A phenylalanine on one of the target's helices marks the binding site, next to a strand that pairs with the first strand of a 69-residue minibinder. The target is an NAD(P)-dependent dehydrogenase of the short-subunit alcohol dehydrogenase family, from Paraburkholderia youngii. All structures and effects on binding here come from computation, not experiment.

Target sequence: MSNQDQNVVLIAGAGIGIGRATAKAFGALNYRVIVTAVLQAEGEAVTAEIRLAGGQAEFYTLNVRDTAACDVIGATVEKKYGAIDSVIANAGIAHKVPLDELTDEKWDLTMDIDLKGVFRIIRAALPGMKQKKSGSIVAVSSIMGIAYGWDEHAHYSAAKAGVVGLVRGGLAIQSH

Starting binder: MREILRILLRVFRRQGAPHFELEIIYISEDDDPAQLFILHFDGDRATLYEIDLETGERTPVERFRVDPN

Here is the predicted structure of the unmutated complex.
Amino acid sequence: MSNQDQNVVLIAGAGIGIGRATAKAFGALNYRVIVTAVLQAEGEAVTAEIRLAGGQAEFYTLNVRDTAACDVIGATVEKKYGAIDSVIANAGIAHKVPLDELTDEKWDLTMDIDLKGVFRIIRAALPGMKQKKSGSIVAVSSIMGIAYGWDEHAHYSAAKAGVVGLVRGGLAIQSH
Amino acid sequence: MREILRILLRVFRRQGAPHFELEIIYISEDDDPAQLFILHFDGDRATLYEIDLETGERTPVERFRVDPN
Repeated sequence: MSNQDQNVVLIAGAGIGIGRATAKAFGALNYRVIVTAVLQAEGEAVTAEIRLAGGQAEFYTLNVRDTAACDVIGATVEKKYGAIDSVIANAGIAHKVPLDELTDEKWDLTMDIDLKGVFRIIRAALPGMKQKKSGSIVAVSSIMGIAYGWDEHAHYSAAKAGVVGLVRGGLAIQSH
Repeated sequence: MREILRILLRVFRRQGAPHFELEIIYISEDDDPAQLFILHFDGDRATLYEIDLETGERTPVERFRVDPN
């Protein structure tokens, strides 16, 4: 039975830490929680916790590096429940790498997850929100990437500063 | 928006790094353009800023105290 009136939240990086805590908080407020995580065991555990507390949740394995998976999950959720009401883009890594050891591969990995991964999640959800004229997308950022340095985290800092630019640019395009 | 803020304030209040921030894209039915907010956490306080998309200027719109609970 589909409940098109129930609020739907999709959380990237919901398997542990703050993503898990966020998922449980939304579940307690009777959102349908779309739990996504790279590791199946962690995501299924969070989903079970929400259901045991009386909430509604379902799990999808998702690596935000996987463009096709992001698009498919977005489309699947929208087909079931309509436009997603809230998106929490929390997936990310913060590896400590001295600048003189920061290879292109390590750089690209962080950019692909912490910046492009956020973009993929926004792209999957934003069109439906714009059509419905309703929704919110929360992206995790850190002032460390904007105002302060975090020693040996140059790539993390760059990606998180880029998230601010991505959001501003995305909203500016939308406003015309 | 109030419900989302309540959840975010509860969940993110003690995340370690000083001056932790969230970007919030908010889309409404009022035909207004989408809005960008920053929720800035600093110790036991949080401030919601509205961001001017063209200039990047932050304007505080509400301040919160994080419950010690």

Edits are always to the binder, and each design is compared with the parent sequence, the best so far.

## Design 1: R6K, I27V, H40R

Loop residue Ile27 lies against target Met129 and Lys133 to Gly135. Arg6 has no steady contact, and His40 grazes target Ile143. For binding to the target, these edits are predicted to be strongly detrimental. No reliable pose emerges, so contacts cannot explain the loss.

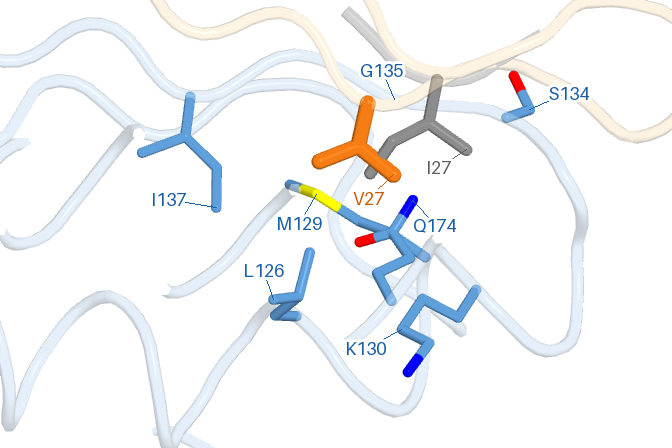
I27V on the parent's pose near target Met129 and Gly135, with the old side chain gray, the new one orange and target residues blue. In every panel, a dashed line is a polar contact in that particular model; the text counts only contacts that most of the models share.

## Design 2: I4N, I7L, T55W

Helix residues Ile4 and Ile7 rest on target Phe26, Ile7 also on Leu29, while Thr55 brushes target Arg168. Computed for this trio: much weaker binding. The binder's placement is uncertain, though polar asparagine may suit the aromatic patch poorly.

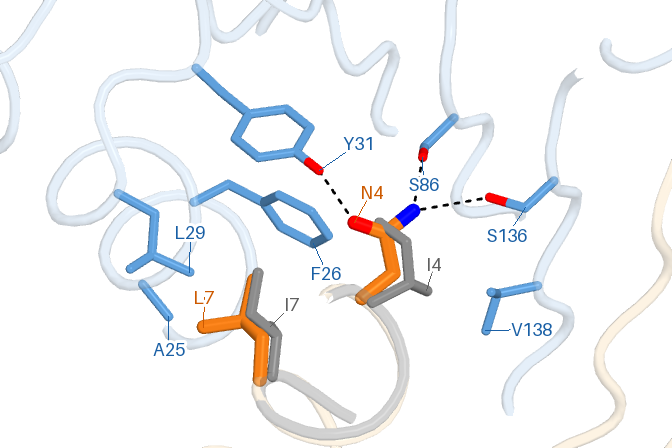
I4N and I7L near target Phe26 and Leu29.

## Design 3: H19E, E23L

On the first strand, His19 contacts target Ile143, and Glu23 hydrogen-bonds to target Ser141 and the Ala139 backbone. The binder bearing both edits is predicted to stick better than the parent sequence, and replaces it. Glu19 finds no steady partner, but Leu23 keeps the backbone bond and reaches target Val163 and Val164. These valines probably prefer hydrocarbon to a charge.

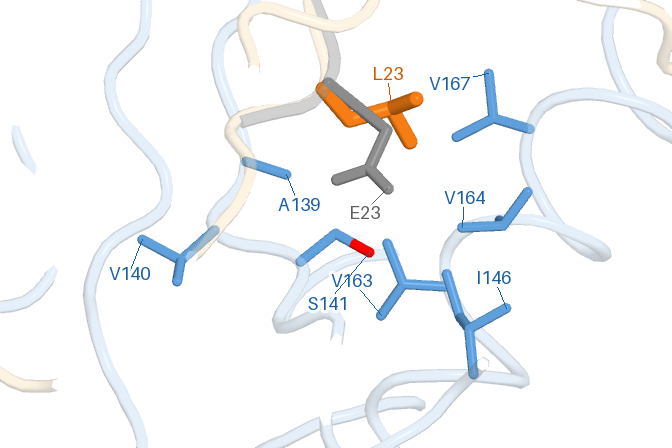
E23L near target Ala139, Val163 and Val164.

## Design 4: E3L, Q15R

In the helix, Glu3 touches and hydrogen-bonds to target Tyr31, and Gln15 meets target Ile18. For binding, the pair is predicted to be about neutral, so the parent stays. Leu3 still leans on Tyr31, and Arg15 only skims Ile18, suggesting that the lost hydrogen bond is dispensable.

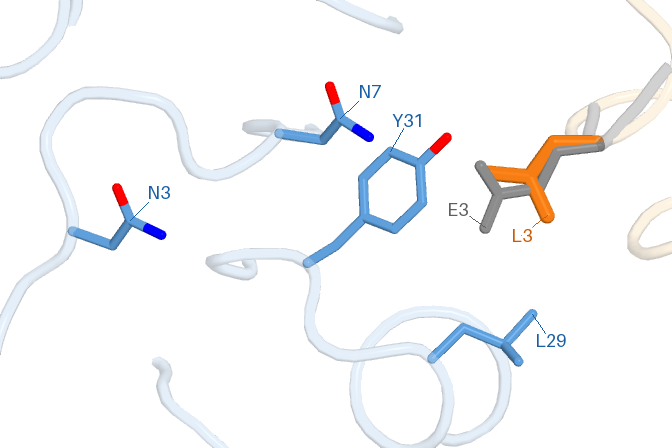
E3L near target Leu29 and Tyr31.

## Design 5: F20L, I27M, E29V

Phe20 grazes target Ile143. Ile27 sits by target Leu126 and Met129, bonding to the Gly135 backbone, and Glu29 pairs with the target's Lys133 backbone. Computed for these edits: essentially unaltered binding, and none is kept.

The pose shifts. Val29 takes over the place beside Met129, Met27 moves to target Ile137 and Val167, and Leu20 meets target Met144. Refilling the nonpolar sites may offset the displacement.

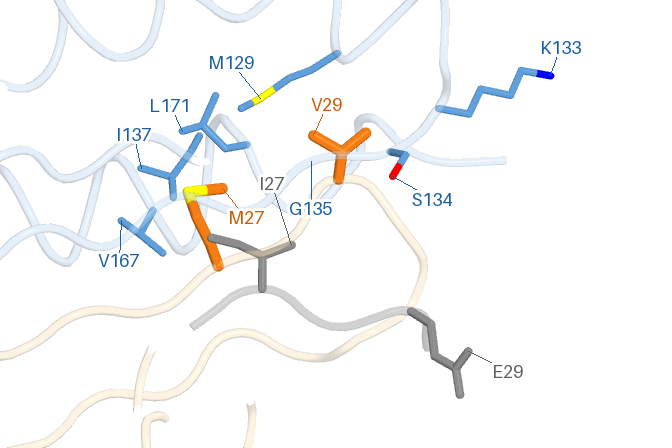
I27M and E29V near target Met129, Ile137 and Val167, with the old binder laid onto the new pose.

## Design 6: Q15R, I27A, E29L

Gln15 contacts target Ile18, while Ile27 and Glu29 hold the target's Lys133 to Gly135 loop. The binder bearing these edits is expected to stick far worse than the parent sequence. Arg15 has no steady contact, and the strand slips by two residues, bringing Leu29 to target Met129 and Ala27 to target Leu171. Alanine may be too small to compensate as methionine seemingly does in design 5.

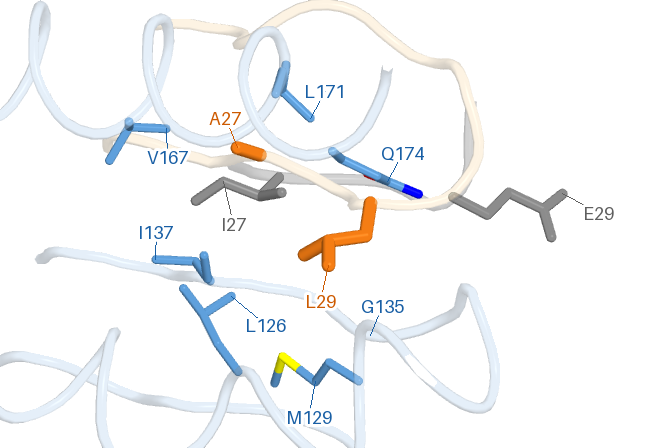
I27A and E29L near target Met129 and Leu171, with the old binder laid onto the new pose.

## Design 7: I4T, L23M, Y26H

Ile4 rests on target Phe26, Leu23 covers target Val163 and Val164, and Tyr26 skims target Gly135 and Ser136. For binding, the combination is predicted to be beneficial, and it becomes the parent sequence.

Thr4 keeps Phe26 and adds a hydrogen bond to target Ser86, fitting a spot that is part nonpolar, part polar. The longer Met23 also reaches target Val167, and His26 hydrogen-bonds to Ser136 and the Gly135 backbone. Any of the three could contribute.

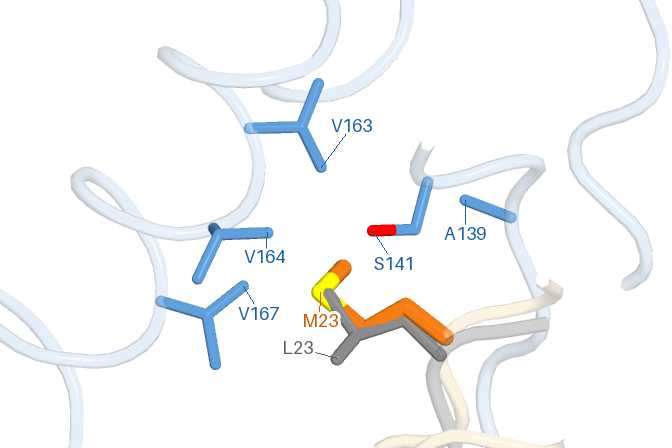
L23M near target Val163, Val164 and Val167.

## Design 8: F12N, E21K, I25V, S28M

Phe12 contacts target Ile18, and Glu21 pairs with target Ser141 and Ser142. Ile25 nestles among target Ile122, Ile137, Val167 and Leu171, while Ser28 brushes target Lys133. Computed for the set: far weaker binding.

Asn12 hardly reaches Ile18. The pose moves, putting Lys21 on target Val140, Val25 on Val138 and Met28 on Met129, and Met23 loses its backbone bond. Disrupted strand pairing is a likely cause.

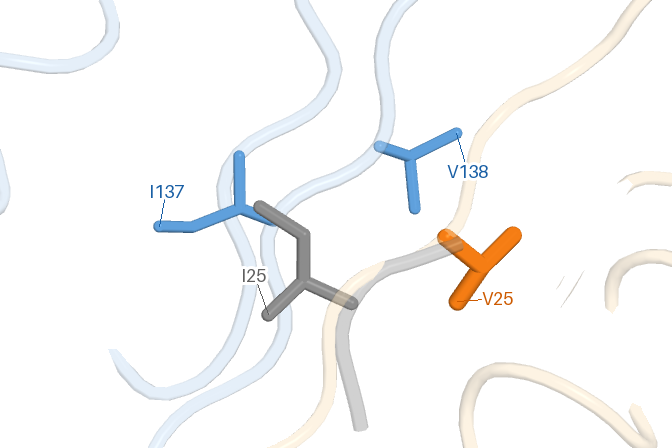
I25V near target Ile137 and Val138, with the old binder laid onto the new pose.

## Design 9: I7V, A17I, G56R, R58E

Ile7 contacts target Ala25, Phe26 and Leu29. Gly56 grazes target Arg168, and Ala17 and Arg58 lack steady partners. The binder bearing all four edits is predicted to stick better than the parent sequence, and is carried forward.

Val7 retains only Phe26, and Arg56 makes little contact. Ile17 bridges target Ile18 and Ile143, while Glu58 forms a salt bridge with Arg168. The added nonpolar cover and complementary charge plausibly account for the gain.

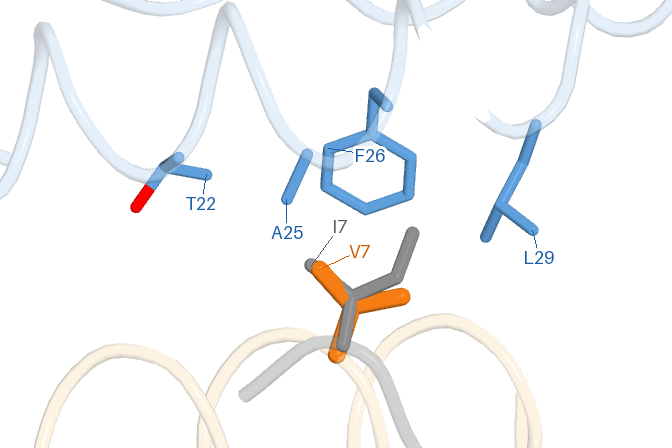
I7V near target Ala25, Phe26 and Leu29.

## Design 10: E3D, E58F

Glu3 lies on target Leu29 and hydrogen-bonds to Tyr31, and Glu58 pairs with target Arg168. For binding, these edits are predicted to be highly detrimental. The shorter Asp3 scarcely reaches Tyr31, Phe58 has no steady contact, and the pose shifts, costing Ile17 its contacts. Since design 4 tolerates losing the Tyr31 bond, the missing salt bridge or lost packing at position 3 seems more likely responsible.

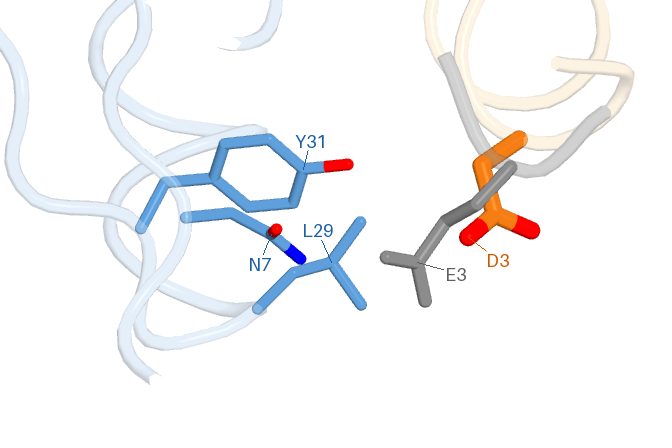
E3D near target Leu29 and Tyr31.

## Design 11: V7Y, E19F, E21T, M23W

Val7 touches target Phe26. Glu19, Glu21 and Met23 make backbone bonds with target Met144, Ser141, Ser142 and Ala139. Computed for these substitutions: much weaker binding. With no dependable pose, crowding by three new aromatic side chains is only a guess.

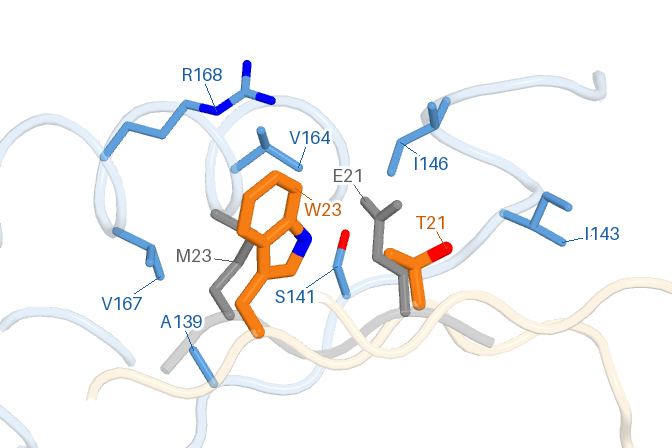
M23W and E21T near target Ser141, Val164 and Val167.

## Design 12: L53V, R56E

Loop residue Leu53 contacts target Ala172, and Arg56 brushes target Arg168 and Ile173. The binder bearing this pair is expected to stick about as well as the parent sequence, which is retained. Val53 loses steady contact, while Glu56 makes a backbone hydrogen bond with Arg168. Either these positions matter little or the effects cancel.

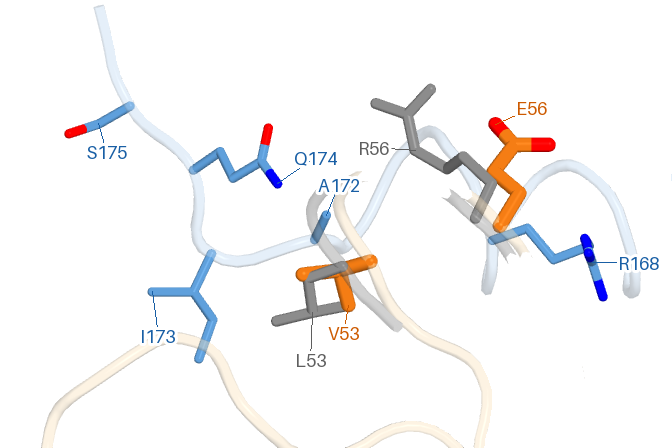
L53V and R56E near target Arg168 and Ala172.

## Design 13: F20I, E21H, S28R

Glu21 pairs with target Ser141 and Ser142. Phe20 skims target Ser142 and Ile143, and Ser28 target Lys133. For binding, the trio is predicted to be severely detrimental.

Ile20 meets target Val140 and Arg28 stays marginal. His21 contacts target Met144 but lacks the serine backbone bonds, and binder Leu8 loses target Thr22 and Ile88. Frayed strand pairing may be unsettling the helix too.

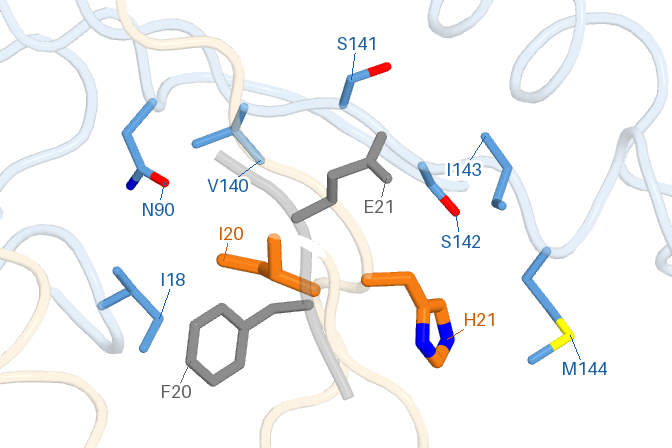
E21H and F20I near target Val140, Ser141 and Met144, with the old binder laid onto the new pose.

## Design 14: E19W, L22Y, I27Y

Glu19 pairs with target Met144, Leu22 covers target Val138 and Val140, and Ile27 fills the site by target Leu126 and Met129. Computed for these edits: far weaker binding. Trp19 turns to target Tyr156, while both new tyrosines make only glancing contact and the Gly135 backbone bond disappears. Large rings with polar tips may fit these nonpolar spots poorly.

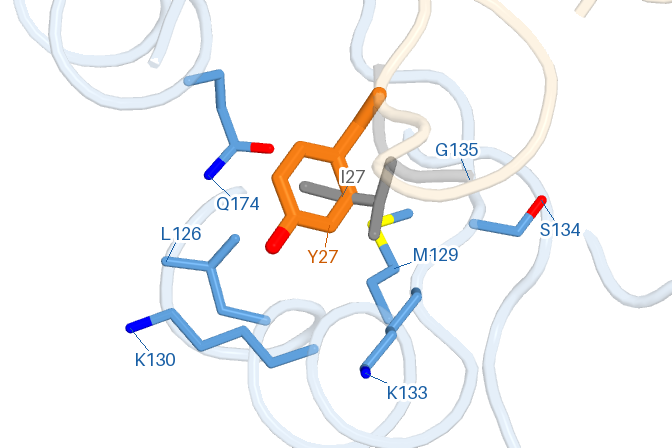
I27Y near target Leu126, Met129 and Gly135.

## Design 15: F20A, I27F, P33E

Phe20 grazes target Ser142 and Ile143, Ile27 occupies the Met129 site, and loop residue Pro33 touches target Ser175. The binder bearing these edits is predicted to stick better than the parent sequence, and takes its place.

Ala20 remains peripheral, and Phe27 preserves all of isoleucine's contacts, so ring size alone probably does not explain design 14. Glu33 hydrogen-bonds to target His176, and binder Asp32 gains a salt bridge with target Lys133. These polar links may share the credit.

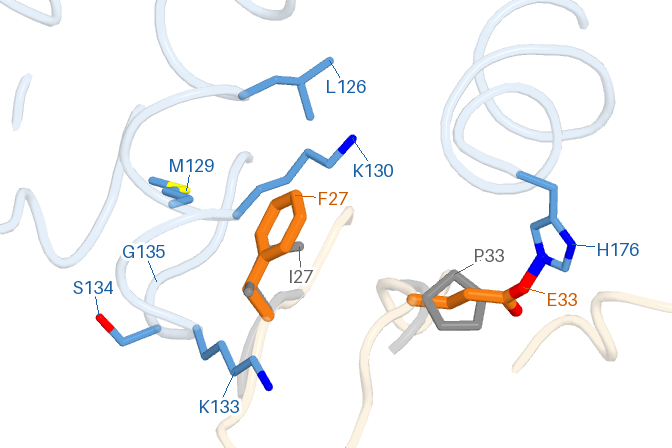
I27F and P33E near target Leu126, Met129 and His176.

## What the target wants

Design 15 is the best overall, with a confidently modelled interface and far better predicted binding than the start. It combines the edits of designs 3, 7, 9 and 15.

Final binder: MRETLRVLLRVFRRQGIPEAELMIIHFSEDDDEAQLFILHFDGDRATLYEIDLETREETPVERFRVDPN

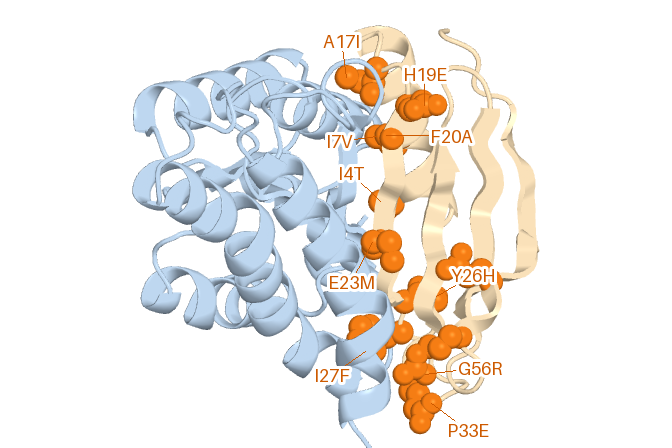
The final complex, with the target pale blue, the binder pale orange and side chains that differ from the start as orange spheres.

The predictions favor a binder strand paired along target Gly135 to Met144, with Glu21 at the serines. Its nonpolar side chains carry much of the interface: Leu22 and Ile24 over target Val138, methionine at 23 against Val164 and Val167, Ile25 by Leu171, and phenylalanine or isoleucine at 27 beside Met129.

On the binder's helix, they favor compact Thr4 and Val7 at target Phe26, with nonpolar Leu8, Val11, Phe12 and loop residue Ile17 covering the surface from target Thr22 to Ile18. Polar partners suit the rim: His26 for target Ser136, and acidic residues at 32, 33 and 58 for target Lys133, His176 and Arg168.

Predicted binding suffers in designs that shrink position 27, replace Glu21, remove the Arg168 salt bridge or load the strand with bulky aromatics. Every edit comes with others, so these preferences for individual positions remain inferences.